Nanobody variants against an HTH GntR-type domain-containing protein

A glutamate sits on a helix of the target, an HTH GntR-type domain-containing protein, carrying a negative charge among hydrophobic neighbours. The starting nanobody surrounds it with an isoleucine, a phenylalanine and a tryptophan.

Target sequence: MVTLDPKDGRPLYLQIVDEVRRALVVGSLRPEDPLPSVRELAAQLVVNPRTVSQAYGELERQGVVYVRRGQGTFVSADAQPDRKERRALAREVARRALREAWRNGVGMEELVKSIREVAQEEGEPSGDAAGQGEKE

Starting nanobody: EVQLVESGGGLVQPGGSLRLSCAASVFIFFFWTMHWVRQAPGKGLEWIGRITLTGTADYAPSLKSLVTISRDNSKNTLYLQMNSLRAEDTATYYCVRELSEYFIKGMDHWGQGTTVTVSS

Here is the predicted structure of the unmutated complex.
């Protein structure tokens, strides 16, 4: 029933556009992945199919998706999150980390130092598809 | 705000089976890779597996024969089927939305967990 943020005042089609772009930024959607049909997504979101068509049209205009005739809509092969969106996601992650640190009595400078140390210890991602970290 | 609510936990006998559910809201579930993780009392987090938007699942090697992850995108629900349960499967089970493939744990959004106790 409720799959979009009810407090978001933007038009629904833009909320769908932003969700697709966010999923692309985090790697849940990858180049050439299929999106659900307009009918399927509209049924899932309980919105007019025209709203979904509008969102898919906007994504196509942005170069994020493309249509394969007779097969549906797919993430573009060269879709890349832009620098602004990556920065916004990074800020979201940072905000959550700061809130958690403060709840546990960890100051900002200690948090930043610890992040650097953990990143050094774990190195670059090894390309695995699975997480093996720990919950704090 | 993204919400994930796990359910289906409880007391089960060794050798039994249990199916956990995770209800998702305030995001478009279809677009997101989802994970199951668990934490036994006094232990660290253990990754169980994940399922992509297209239904392809990967599992921790030690659990591969005991669990099945599925999703029903029309109901915004993630499932974990567990079979042949053992006392060591006693844990709190969490569903998690993937944050980034570069951050192995993907700690963005977690549910509150559902507790499974395997005991005679």
């Amino acid at each position: 029933m409720v799959t979009l943020d009810p407090k978001d005042g933007r038009p629904l089609y833009l909320q769908i556009v932003d969700e697709v772009r966010r999923a692309l930024v985090v790697g849940s959607l990858r180049p050439e992945d299929p999106l659900p049909s307009v009918r399927e997504l509209a049924a899932q979101l309980v919105v007019n199919p025209r709203t979904v068509s509008q969102a898919y049209g906007e994504l196509e205009r942005q170069g994020v998706v493309y249509v394969r005739r007779g097969q549906g809509t797919f993430v573009s092969a060269d879709a890349q999150p832009d620098r602004k969106e990556r920065r916004a996601l990074a800020r979201e992650v940072a905000r959550r980390a700061l809130r958690e640190a403060w709840r546990n009595g960890v100051g900002m400078e200690e948090l930043v130092k610890s992040i650097r140390e953990v990143a050094q210890e774990e190195g670059e991602p090894s390309g695995d598809a699975a997480g093996q970290g720990e919950k704090e | 705000e993204v919400q994930l609510v796990e359910s289906g936990g409880g007391l089960v006998q060794p050798g039994g089976s249990l199916r956990l559910s995770c209800a998702a809201s305030v995001f478009i579930f279809f677009f997101w890779t989802m994970h199951w993780v668990r934490q036994a009392p006094g232990k660290g987090l253990e990754w169980i597996g994940r399922i992509t938007l297209t239904g392809t699942a990967d599992y921790a090697p030690s659990l591969k024969s005991l669990v099945t992850i599925s999703r029903d995108n029309s109901k915004n629900t993630l499932y974990l089927q567990m079979n042949s349960l053992r006392a060591e499967d006693t844990a709190t089970y969490y569903c998690v939305r993937e944050l980034s493939e570069y951050f192995i744990k993907g700690m963005d959004h977690w549910g509150q967990g559902t507790t499974v106790t395997v005991s005679s």

All structures here are computed, and every verdict on binding comes from a prediction about the interface, not from a measurement. Numbering runs sequentially along each chain and follows no antibody scheme.

That glutamate is Glu19. From the binder's CDR1 loop, Ile28, Phe31 and Trp32 lie against it and the surrounding surface, while Val26 and Phe27 run alongside the target's N-terminus. In CDR2, binder Leu53 and Thr54 meet a target loop at Leu29 and Pro34. Each variant is ranked against the baseline, the best design so far.

Q: What does T52R, in CDR2, do to the starting design?

A: Computed binding goes up sharply, and this variant becomes the baseline. Binder Thr52 has no lasting contact with the target. Arg52 forms a salt bridge with target Asp33, hydrogen bonds to the backbone of target Ser28 and lies against target Arg30. The pose shifts, leaving both binder Arg50 and Arg52 near the like charge of that Arg30. The new polar bonds presumably outweigh the repulsion.

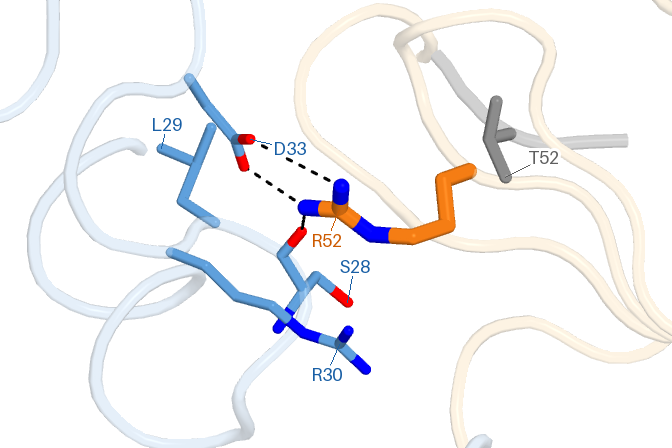
T52R is shown with the old side chain in gray, the new one in orange, and target Ser28, Leu29, Arg30 and Asp33 in blue. In every panel, a dashed line is a polar contact in that particular model; the text counts only contacts that most of the models share.

Q: How does F30I, in CDR1, compare?

A: The prediction is essentially unchanged, so the baseline stays. Binder Phe30 touches target Leu35 and Pro36, whereas isoleucine reaches only Pro36. As the pose adjusts, binder Phe31 trades target Leu29 for Leu41. An aromatic ring seems dispensable at position 30.

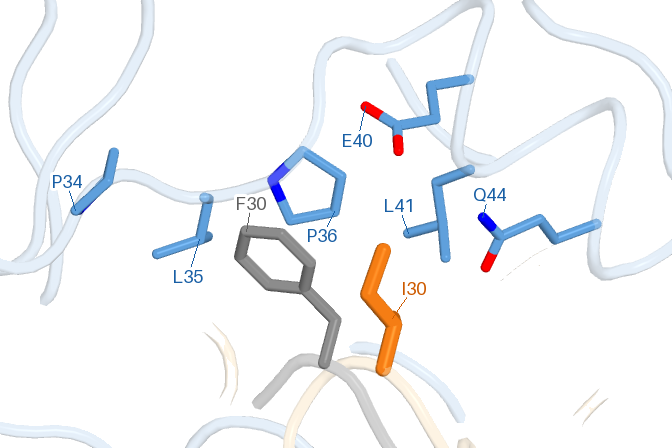
F30I is shown near target Leu35, Pro36, Leu41 and Gln44.

Q: What follows from lengthening an acidic side chain in CDR2 with D58E?

A: The substitution is predicted to be tolerated, with no gain, and is not kept. The pose moves, but neither acid has a steady partner on the target, which may be why the extra length matters little.

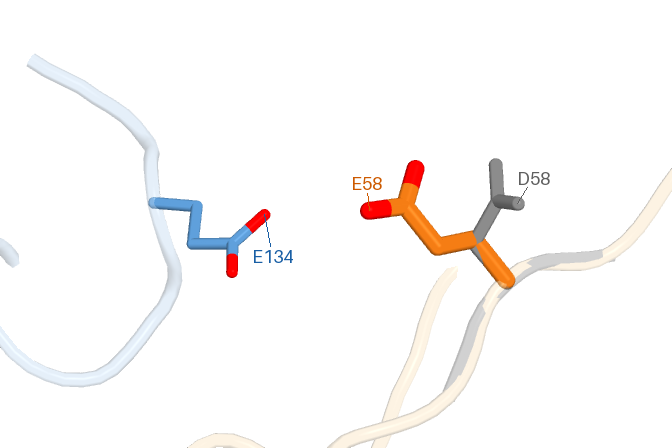
D58E is shown with target Glu134, the old binder overlaid on the new pose.

Q: Suppose R52E reverses the charge at position 52 of CDR2. What then?

A: This variant comes out far behind in the prediction, and Arg52 stays. The model cannot place the binder reliably, so its new contacts are unknown. Glutamate would probably repel target Asp33, and its side chain cannot donate arginine's hydrogen bond to the backbone of target Ser28.

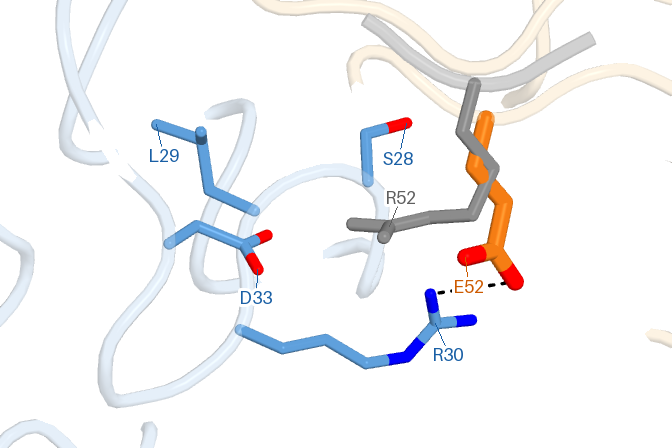
R52E is shown beside target Ser28, Arg30 and Asp33.

Q: What is the effect of W32P, in CDR1?

A: It is predicted to be severely damaging and is set aside. Binder Trp32 hydrogen bonds to target Glu19 and covers the helix across Glu19, Arg22, Ala23 and Val26. With proline, no dependable pose emerges. Proline lacks both the broad ring and the hydrogen bond donor, and it may also distort the loop.

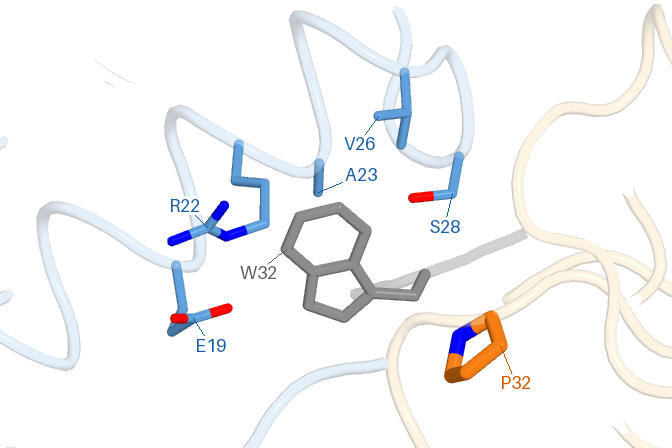
W32P is shown against target Glu19, Arg22, Ala23 and Val26.

Q: Where does F27D, also in CDR1, rank?

A: The variant is far less likely to bind, by the model, so Phe27 remains. That binder side chain only grazes target Thr3 and Glu19, and the variant has no trustworthy pose, so the contacts do not explain so large a drop. Perhaps the ring supports the shape of CDR1, or an acid is unwelcome near Glu19.

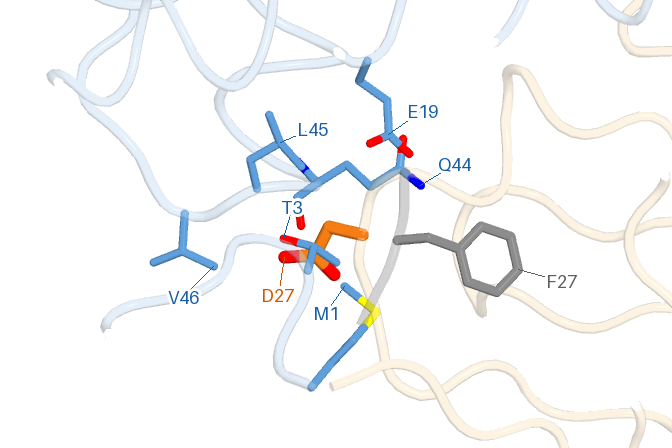
F27D is shown near target Thr3, Glu19 and Leu45, the variant overlaid on the earlier pose.

Q: What happens when L99M and S100G are made together in CDR3?

A: The pair comes out ahead in the prediction, and both substitutions join the baseline. Binder Leu99 has no steady contact, while Ser100 rests against target Val26. Afterwards, Met99 and Gly100 each just brush that valine. Elsewhere, binder Phe30 meets target Gln44, and backbone hydrogen bonds link binder Phe31 to target Ser28 and binder Ser74 to target Gln44. A more flexible CDR3 may let the binder settle better, but neither substitution can be credited alone.

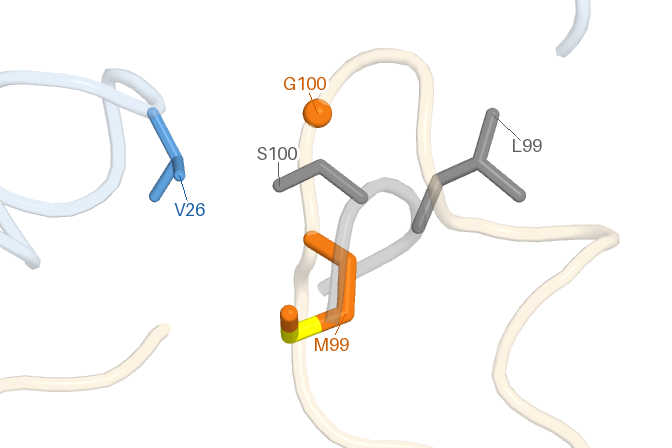
L99M and S100G are shown with target Val26, the old binder overlaid on the new pose.

Q: And the CDR1 pair I28L and W32Y?

A: Computed binding goes down steeply, and neither is kept. In the baseline, binder Ile28 nestles among target Leu4, Ile16, Glu19 and Leu45, while Trp32 covers the target helix. The variant cannot be positioned with confidence. Leucine branches differently and tyrosine has a smaller ring, so the fit may suffer at either site, and this pair cannot tell us which.

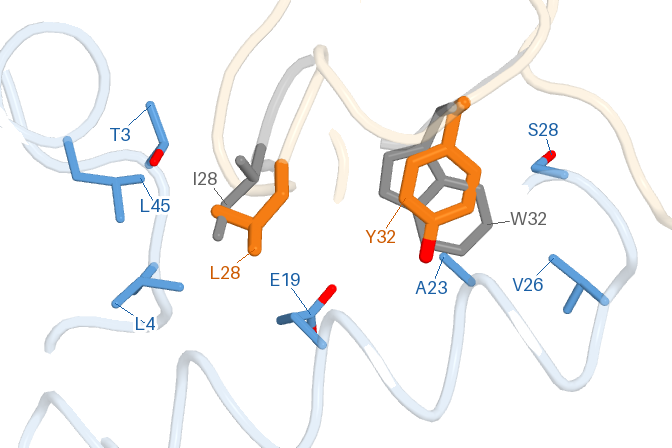
I28L and W32Y are shown among target Leu4, Glu19, Ala23, Val26 and Leu45.

Q: How does the design respond to E98S, which removes a charge from CDR3?

A: The substitution is expected to hurt, so Glu98 stays. That binder glutamate lightly touches target Val26 and Ser28, while serine holds no contact. In the shifted pose, binder Glu101 gains a salt bridge with target Arg30 and binder Leu53 meets target Asp33, but binder Phe30 and Ser74 let go of target Gln44. Glu98 may help to position the loops, and a new salt bridge does not guarantee a net gain.

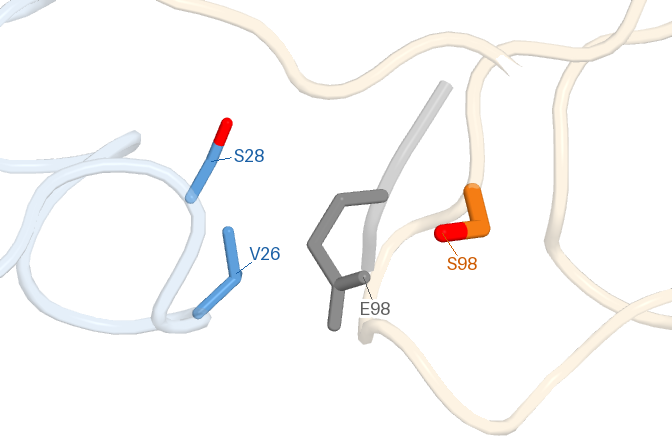
E98S is shown beside target Val26 and Ser28.

Q: What does W32Y do on its own in CDR1?

A: It comes out behind in the prediction and is dropped. Binder Tyr32 keeps the hydrogen bond to target Glu19 and still covers Ala23 and Val26, but exchanges target Arg22 for Ser28. The backbone hydrogen bonds involving binder Phe31 and Ser74 disappear, although framework Trp47 picks up target Ala129. Tryptophan's larger surface seems to suit this helix better. The drop is milder than for the pair, suggesting that I28L adds harm in that combination.

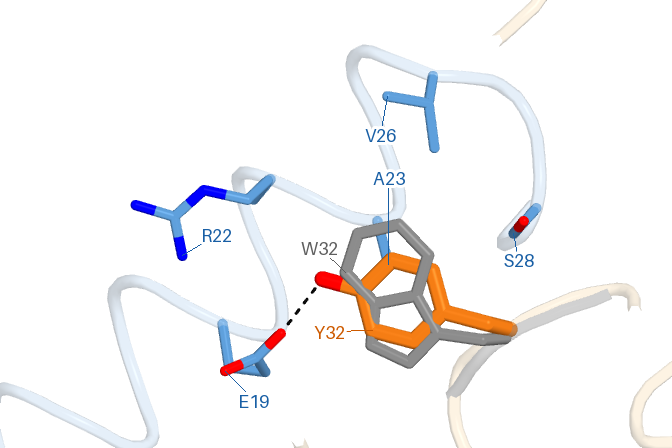
W32Y is shown against target Glu19, Arg22, Ala23, Val26 and Ser28.

Q: What comes of placing a polar ring in CDR2 with L53H?

A: Computed binding holds level, and the baseline is unchanged. Like leucine, binder His53 lies against target Leu29, and it also reaches Asp33. The backbone hydrogen bonds of binder Phe31 and Ser74 are lost, so gains and losses may cancel.

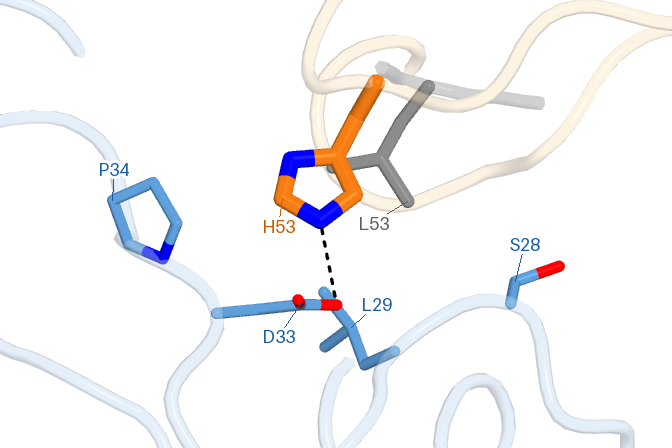
L53H is shown near target Leu29, Asp33 and Pro34.

Q: How does F30V, a smaller side chain in CDR1, fare?

A: It is predicted to be advantageous and enters the baseline. Binder Val30 keeps the contact with target Pro36 but gives up Gln44. Binder Ser74 also loses its bond to Gln44, while binder Leu53 gains target Asp33. These contacts do not readily explain the improvement. A compact residue may seat more easily against Pro36, though the slightly larger isoleucine, which makes no difference, is judged on an earlier baseline.

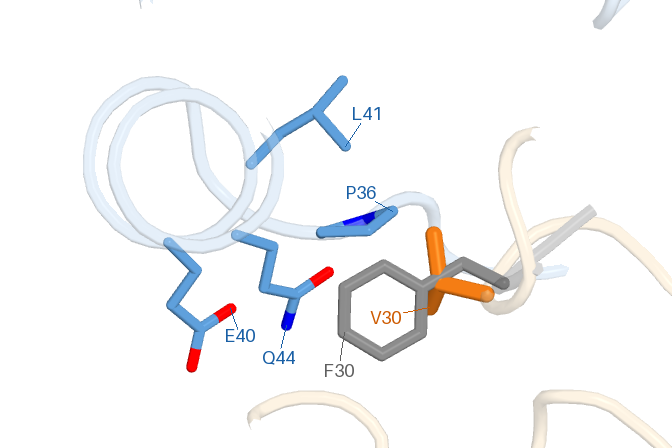
F30V is shown near target Pro36, Glu40, Leu41 and Gln44.

Q: What if L53I moves the branch point of this CDR2 side chain?

A: The two designs rank about even in the prediction, and Leu53 stays. Either residue touches target Leu29 and Asp33. Binder Arg52 loses its hydrogen bond to the backbone of target Ser28, apparently at little cost.

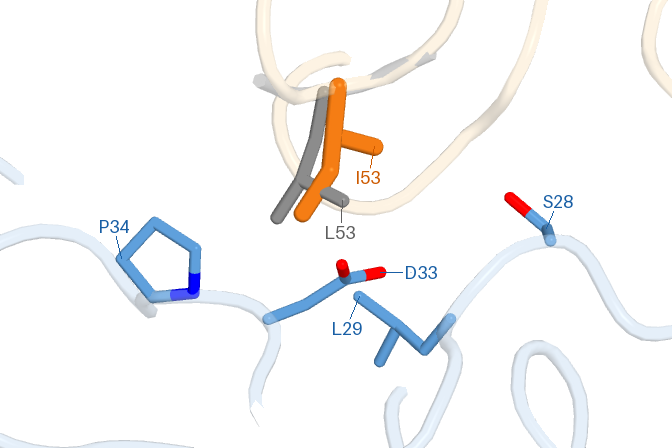
L53I is shown beside target Ser28, Leu29 and Asp33.

Q: What does adding a positive charge to CDR3 with G106K do?

A: By the model, the variant is about as likely to bind as the baseline, which stands. Neither glycine nor lysine engages the target steadily, so the charge probably finds no partner there.

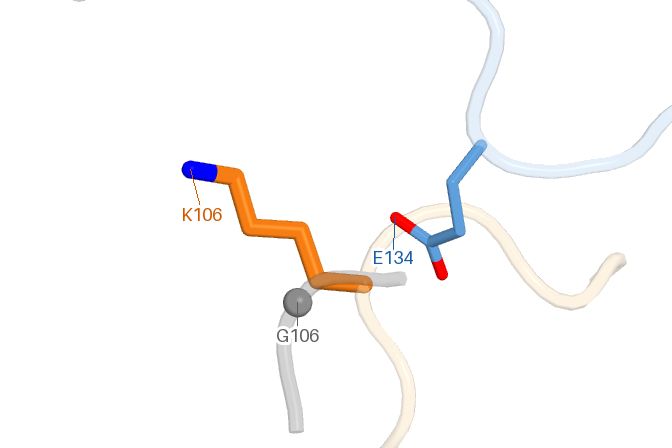
G106K is shown with target Glu134, the old binder overlaid on the new pose.

Q: What is the result of F31S, in CDR1?

A: It is expected to hurt greatly and is not carried forward. Binder Phe31 spans target Glu19, Val20, Leu35, Pro36 and Leu41, with a backbone hydrogen bond to target Ser28. The serine variant yields no convincing arrangement. A small polar group would likely leave this mostly hydrophobic patch unfilled.

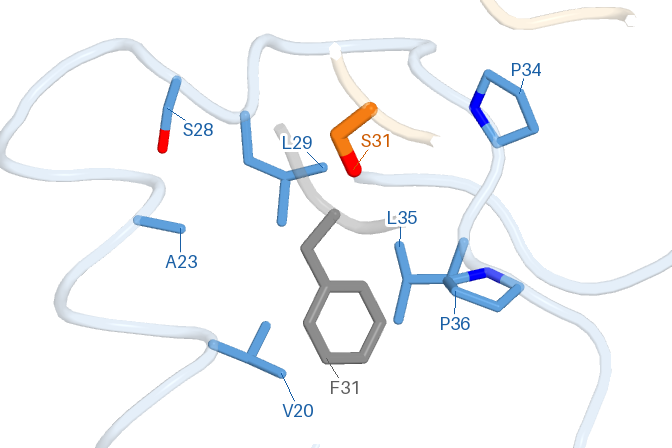
F31S is shown among target Val20, Ala23, Leu29, Leu35 and Pro36.

Q: Where does I104V, in CDR3, leave the design?

A: Computed binding scarcely moves, and Ile104 is retained. The shorter valine loses isoleucine's contact with target Ala130, and in the shifted pose binder Trp47 meets target Gln132. The contact with Ala130, near the target's C-terminus, seems to contribute little.

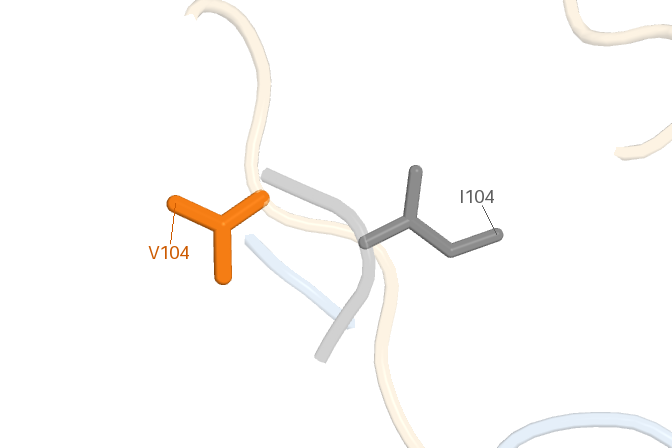
I104V is shown with the old binder overlaid on the new pose and no target residue close enough to draw.

Q: How does I28S, in CDR1, compare with the baseline?

A: It falls far behind in the prediction, so Ile28 stays. Serine still touches target Glu19 but loses Leu4, Ile16 and Leu45. The pose shifts, breaking the backbone hydrogen bonds from binder Val26 and Phe27 to target Val2 and Thr3, along with the contact at target Asp5. New contacts from binder Val30 to target Gln44 and binder Trp32 to target Ser28 do not compensate. Isoleucine probably both fills a hydrophobic pocket and holds CDR1 against the target's N-terminus.

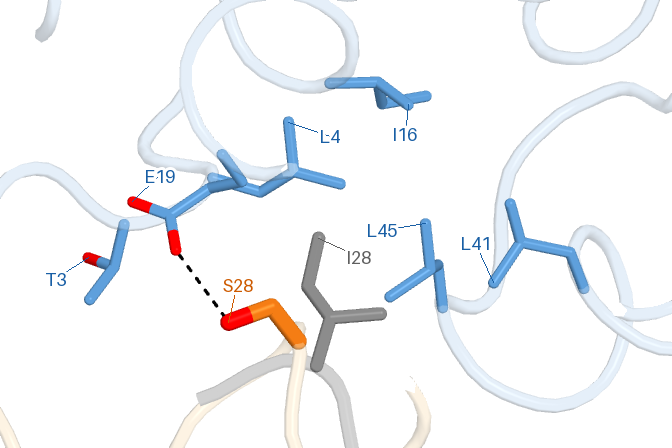
I28S is shown among target Leu4, Ile16, Glu19 and Leu45.

The best design of the series carries T52R, L99M, S100G and F30V. It comes out far ahead of the start in the prediction, with a confidently modelled interface.

Final nanobody: EVQLVESGGGLVQPGGSLRLSCAASVFIFVFWTMHWVRQAPGKGLEWIGRIRLTGTADYAPSLKSLVTISRDNSKNTLYLQMNSLRAEDTATYYCVREMGEYFIKGMDHWGQGTTVTVSS

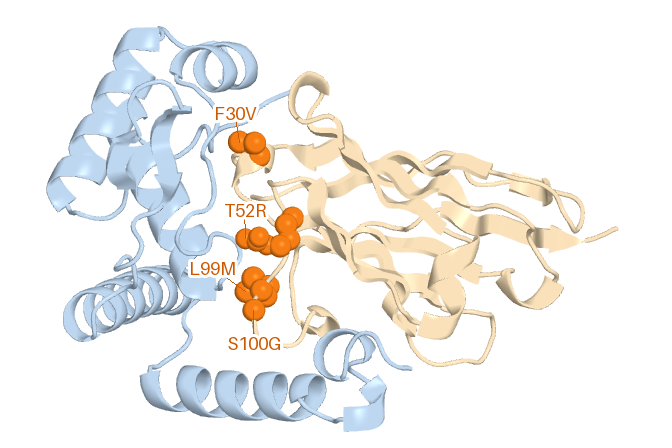
The whole final complex is shown with the target in pale blue, the binder in pale orange and the side chains that differ from the start as orange spheres.

The predictions favor a binder whose CDR1 surrounds target Glu19 with hydrophobic side chains while offering it hydrogen bonds. That means isoleucine at binder position 28, phenylalanine at 31 and tryptophan at 32, where even tyrosine falls short. In CDR2 they favor arginine at 52, long and positive enough to pair with target Asp33. They also prefer a compact valine at binder position 30, and Met99 with Gly100 as a pair. Binder Phe27 and Glu98 appear worth keeping despite their faint side-chain contacts.

The model is indifferent to the substitutions tried at binder positions 53, 58, 104 and 106. What it disfavors most is serine at 28 or 31, proline at 32, the pairing of Leu28 with Tyr32, and an acidic side chain at 27 or 52.